The target was a YCII-related domain-containing protein from Streptomyces.

Target sequence: MRLVYVAMTCKAAKPVTDPEVVNSALRWADHEHGALEHARIHMSRTGACAVLFINSRAPADAQDYCRKLVIQALDGEPALAGWSLSECTPLPSL

Starting antibody Fv, numbered sequentially along each chain: VH: EVQLVQSGGDLVQPGGSLRLSCAVSGFTISEYLMTWVRQAPGRGLEWVSLITSRGNTLYADSVKGRFTISRDNSKNTLYLQMNSLRVEDTAVYYCARSTDTSEPGELRFYWGQGTLVTVSS VL: DIQMTQSPSALSASVGDRVTITCQASQDIHLFLNWYQQKPGKAPKLLIYDADRLQTGVPSRFSGGGSGTDFTFTISSLQPEDIATYYCHQDFTASWTFGQGTKVELK

All structures and outcomes described here were computed from a model, and none was measured.

In round 1, the predicted effect of light D50N on binding was neutral. The aspartate in CDR-L2 hydrogen-bonded to target H42 and rested against it, and asparagine did both as well, suggesting that this contact did not need a negative charge. The starting Fv remained the working design.

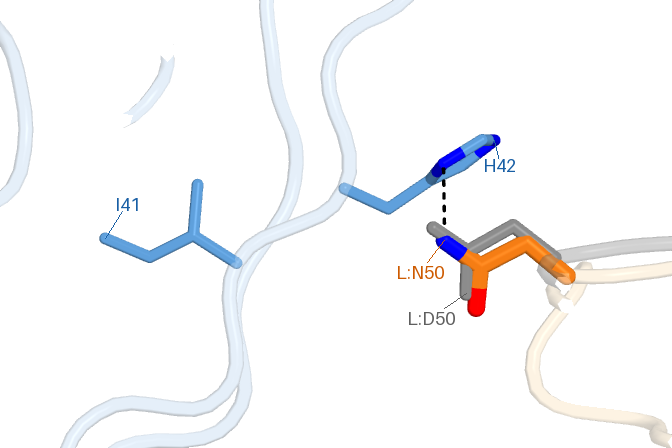
Light D50N beside target I41 and H42, with the old side chain in gray, the new one in orange and target residues in blue. Dashes in these pictures mark polar contacts in a single prediction; a bond that most other predictions lack is treated as absent in the text.

Round 2 assessed heavy D100S, and the binder was predicted to perform like the working design. The CDR-H3 aspartate lay against target R40, whereas the shorter serine only grazed the target strand from H38 to I41. That packing apparently contributed little, and the replacement was not kept.

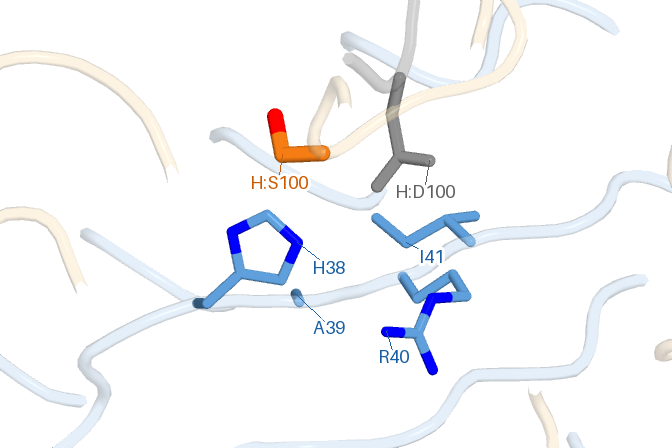
Heavy D100S with target H38, A39, R40 and I41.

In round 3, heavy S98M left the Fv an equally good binder in the model. Serine at this CDR-H3 position had no consistent contact with the target, while the longer methionine reached target R40. The added contact brought no evident benefit, so serine stayed.

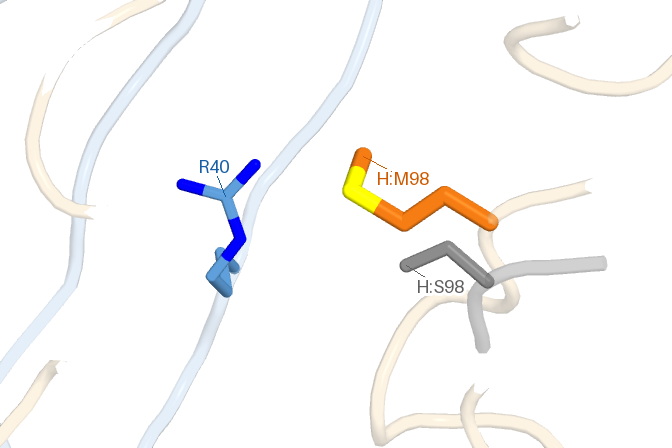
Heavy S98M with target R40.

The computed effect of heavy L58I + heavy Y59D in round 4 was neutral. In CDR-H2, isoleucine covered target M1 and L94 as leucine had, exchanging one aliphatic side chain for another on a hydrophobic patch. Heavy position 59 made no lasting contact as either tyrosine or aspartate. Neither replacement was carried forward.

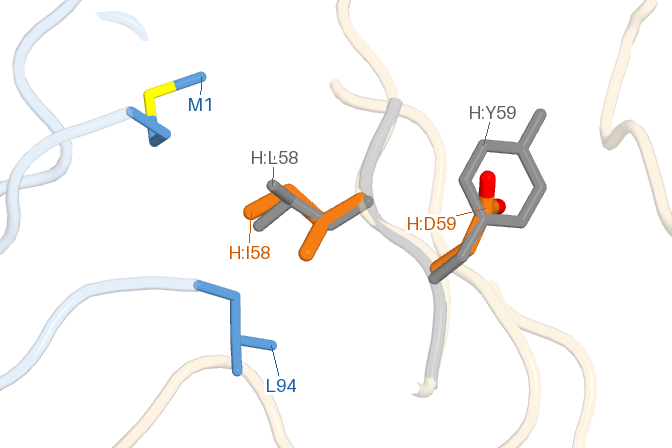
Heavy L58I + heavy Y59D with target M1 and L94.

Round 5 assessed light D50K, and the binder was predicted to fall far short of the working design. Aspartate had bonded to target H42, but the lysine variant could not be placed reliably on the target, so its contacts were unknown. Since asparagine had been tolerated, the likelier cause was lysine's positive charge or length, rather than loss of the acid. The replacement was discarded.

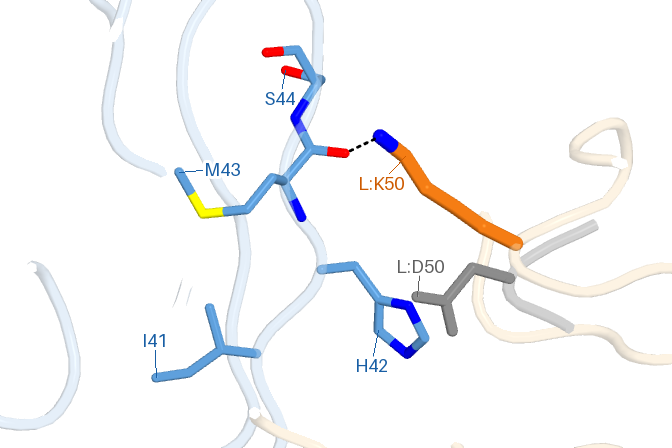
Light D50K with target I41, H42, M43 and S44.

In round 6, light R53W + light D91Y left the Fv a weaker predicted binder. Light R53 in CDR-L2 had hydrogen-bonded to the backbone of target M43, and light D91 in CDR-L3 had formed a salt bridge with target R40. Bulky aromatics would be poor substitutes in either role, but the variant had no dependable bound structure, and the loss could not be assigned to one replacement. Both were dropped.

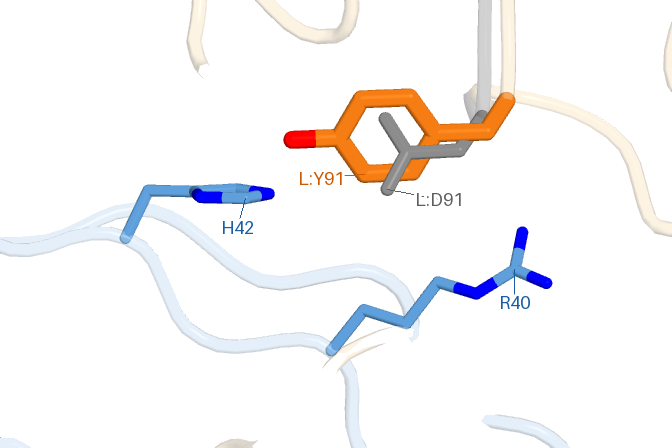
Light D91Y with target R40 and H42.

The modelled effect of heavy L33Y in round 7 was strongly detrimental. Leucine in CDR-H1 had sat against target H38, whereas the tyrosine variant's position on the target was uncertain. One plausible reading was that the larger, more rigid side chain did not fit against this strand. Leucine was retained.

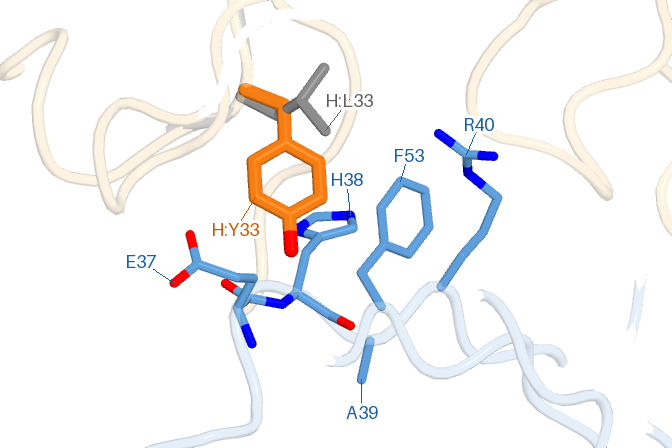
Heavy L33Y, laid onto the earlier design's pose, with target E37, H38, A39, R40 and F53.

Round 8 assessed heavy N56S, and the binder outperformed the working design in the prediction. The CDR-H2 asparagine had touched target M1 and E37 and hydrogen-bonded to the latter; serine kept only the hydrogen bond. Contacts from heavy W47 to target L94 and from heavy L58 to target M1 also disappeared. A smaller donor may have met the carboxylate more comfortably, but the contacts alone did not explain the gain. This variant became the working design.

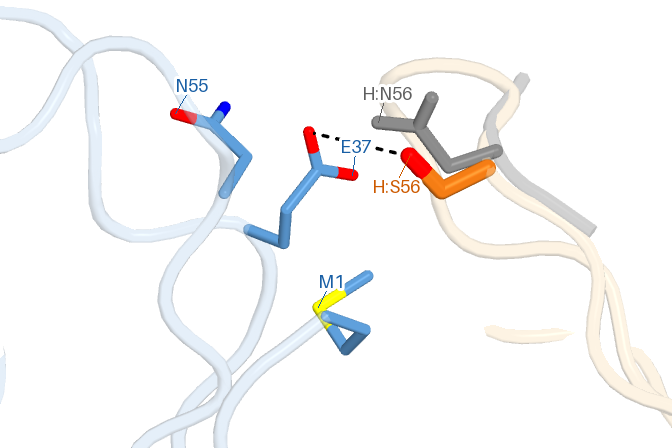
Heavy N56S with target M1, E37 and N55.

In round 9, heavy F109Y + light H30R made the Fv a stronger predicted binder. In CDR-L1, arginine gave up histidine's hydrogen bond to target Y5 but still lay against the ring, and it added a salt bridge to target E87. The CDR-H3 tyrosine brushed target R40, where phenylalanine had made no steady contact. Elsewhere, the heavy W47 and L58 contacts lost in round 8 returned, light A94 reached target L3, and heavy R54 lost its bond to the backbone of target G34. The salt bridge was an attractive explanation, although neither replacement was tested alone. Both entered the working design.

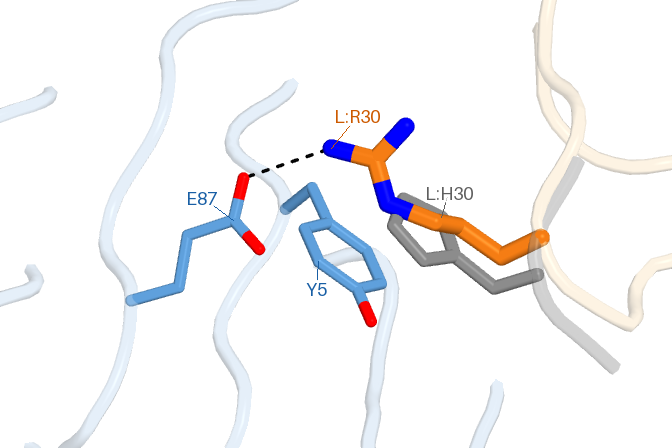
Light H30R with target Y5 and E87.

The predicted effect of heavy S53R + light D50E in round 10 was neutral. Glutamate preserved the hydrogen bond and packing with target H42. In CDR-H2, serine had scarcely reached target E37, while arginine lay against target R27, bringing two positive charges together. Heavy D100 also gained a backbone-to-backbone hydrogen bond with target I41. Repulsion may have offset the new contacts, and the pair was not adopted.

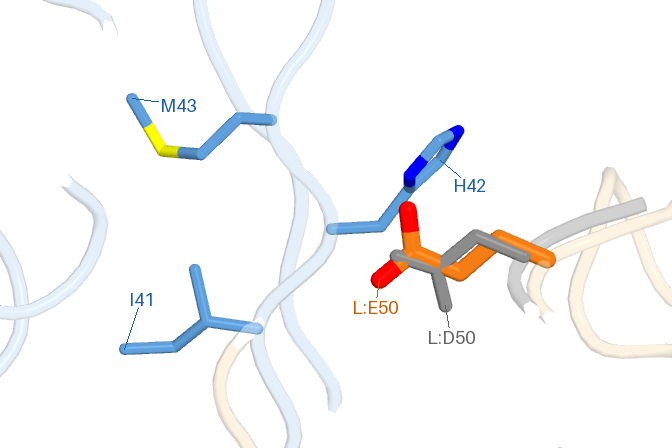
Light D50E with target I41, H42 and M43.

Round 11 assessed heavy L58M + heavy R108G, and the binder was computed to underperform the working design. Methionine maintained leucine's contacts with target M1 and L94. Heavy R108 in CDR-H3, however, had hydrogen-bonded to target H42 and the backbone of target I41, and glycine made neither bond. Their loss, perhaps with a more flexible loop, was the likelier cause, though the pairing left this unproven. Both replacements were rejected.

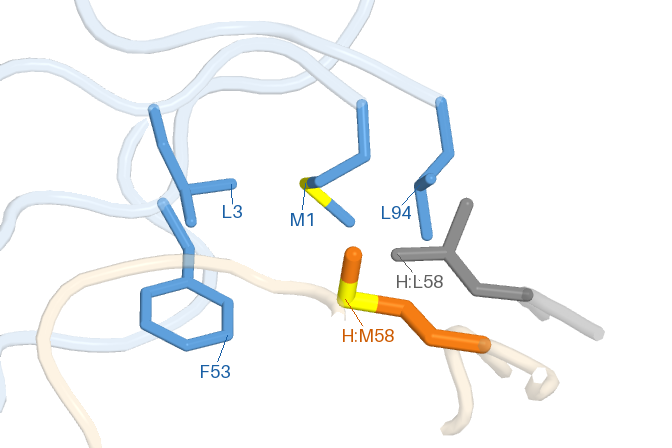
Heavy L58M with target M1, L3, F53 and L94.

In round 12, heavy R54K + light S95P left the Fv a stronger binder in the model. Lysine in CDR-H2 kept arginine's salt bridge to target D30 and its bond to the backbone of target L36, and added one to the backbone of target G34, despite lying near the target's positive R27 and R57. Proline in CDR-L3 touched target L94, as serine had. Nearby, light T93 gained contact with target L91 and a bond to the backbone of target P92, while light A94 lost target L3. Heavy D100 also settled against target R40. Lysine may have fitted the target loop better, or proline may have steadied CDR-L3; both were carried forward.

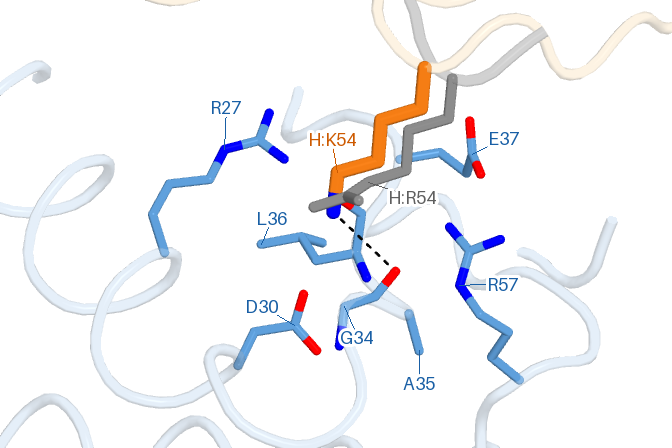
Heavy R54K with target R27, D30, G34, L36, E37 and R57.

The computed effect of heavy S98Y + light D50S in round 13 was neutral. Serine at light position 50 still bonded to and touched target H42, showing that a small polar residue could fill that role. Heavy Y98 lay on target H38, where serine had only skimmed target R40. Among the shifts elsewhere, light T93 gained packing with target P92, while heavy L33 lost its contact with target F53. The changes appeared to balance, and the working design stood.

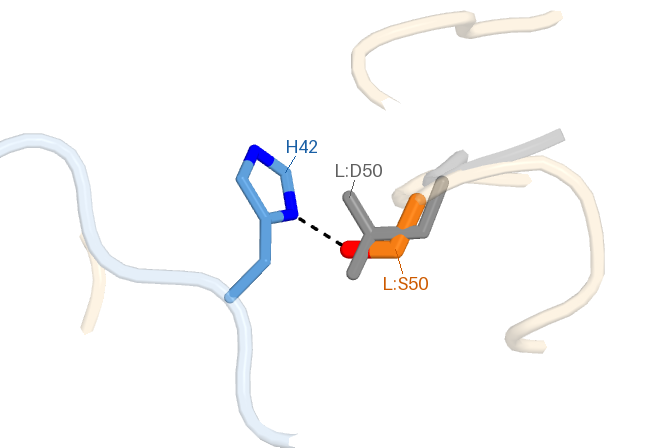
Light D50S with target H42.

Round 14 assessed heavy T99S, and the binder was predicted to match the working design. Neither residue at this CDR-H3 position engaged the target consistently, so removing a methyl group had little to disturb. Threonine stayed.

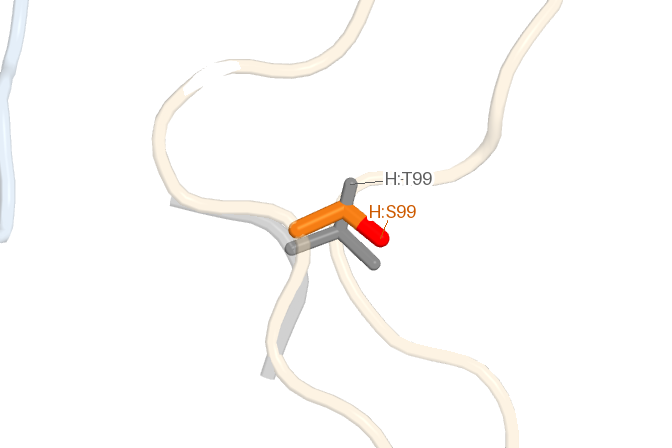
Heavy T99S, with no target residue close enough to be drawn.

In round 15, heavy Y59F + light F32Q left the Fv a much weaker predicted binder. Heavy position 59 only grazed target L94 with either ring. Light F32 in CDR-L1, by contrast, had spread across target Y5, R40, H42, C49, A50 and V51, whereas glutamine made only faint contact with Y5, C49 and V51. Light F92 also lost target V51, although heavy L58 picked up target L94. Placing a polar amide on this largely hydrophobic surface probably caused the decline, though it was not tested alone. Neither replacement was kept.

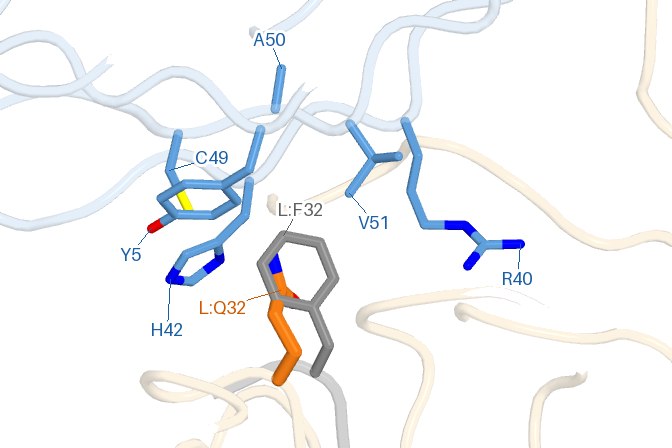
Light F32Q with target Y5, R40, H42, C49, A50 and V51.

The predicted effect of light F32L in round 16 was favorable. Leucine covered less than phenylalanine, retaining only target Y5 and H42, but the surrounding interface shifted. Heavy L50 met target F53, and heavy S98 hydrogen-bonded to target R40. Against this, heavy R108 came near the like charge of target R40, heavy K54 lost its salt bridge to target D30, and light D91 lost packing and a backbone hydrogen bond with target R40 while keeping the salt bridge. Read alongside the glutamine variant, the result suggested that hydrophobic character mattered more here than breadth of contact, and that a smaller side chain let other residues settle. The replacement was adopted.

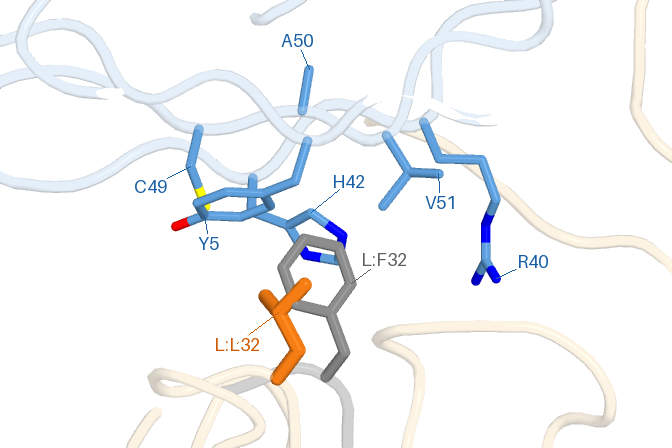
Light F32L with target Y5, R40, H42, C49, A50 and V51.

The best design overall was that of round 16, carrying heavy R54K + heavy N56S + heavy F109Y + light H30R + light F32L + light S95P. It was predicted to bind far better than the starting Fv, and its interface was modelled with confidence.

Final sequence: VH: EVQLVQSGGDLVQPGGSLRLSCAVSGFTISEYLMTWVRQAPGRGLEWVSLITSKGSTLYADSVKGRFTISRDNSKNTLYLQMNSLRVEDTAVYYCARSTDTSEPGELRYYWGQGTLVTVSS VL: DIQMTQSPSALSASVGDRVTITCQASQDIRLLLNWYQQKPGKAPKLLIYDADRLQTGVPSRFSGGGSGTDFTFTISSLQPEDIATYYCHQDFTAPWTFGQGTKVELK

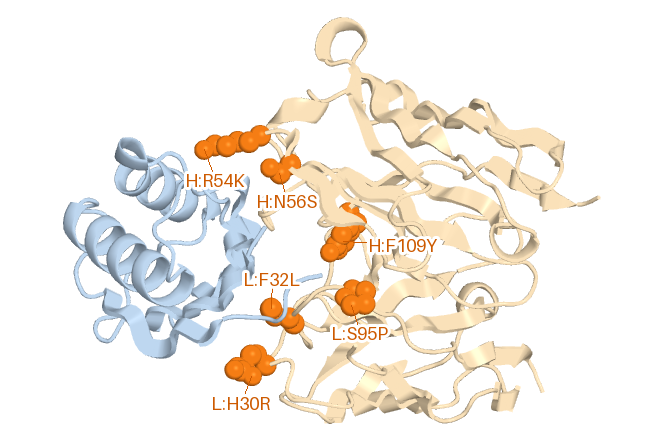
The whole final complex, with the target in pale blue, the binder in pale orange and side chains that differ from the start as orange spheres.

Taken together, the predictions favored polar partners along the target strand from E37 to M43. Heavy T52 and S56 offered small hydroxyl groups to target E37, with heavy K54 bonding to the adjoining loop backbone. Target R40 was held by the acid of light D91 and by hydrogen bonds from heavy S98 and Y109. Heavy R108 and light D50 bonded to target H42, and light R53 to the backbone of target M43. Light position 50 accepted acidic or neutral polar side chains.

Around that strand, the predictions favored hydrophobic side chains of suitable size: leucine at light 32 against target Y5 and H42, leucine at heavy 33 against target H38 and F53, and heavy W47, L50 and L58 with light F92, A94 and W96 over the surface formed by target M1, L3, F53, L91 and L94. Arginine at light 30, reaching target E87, and proline at light 95 each belonged to a favorable pair. The changes to avoid were lysine at light 50 and tyrosine at heavy 33 and, on the less direct evidence of paired replacements, glutamine at light 32, glycine at heavy 108, and bulky aromatics in place of light R53 and D91.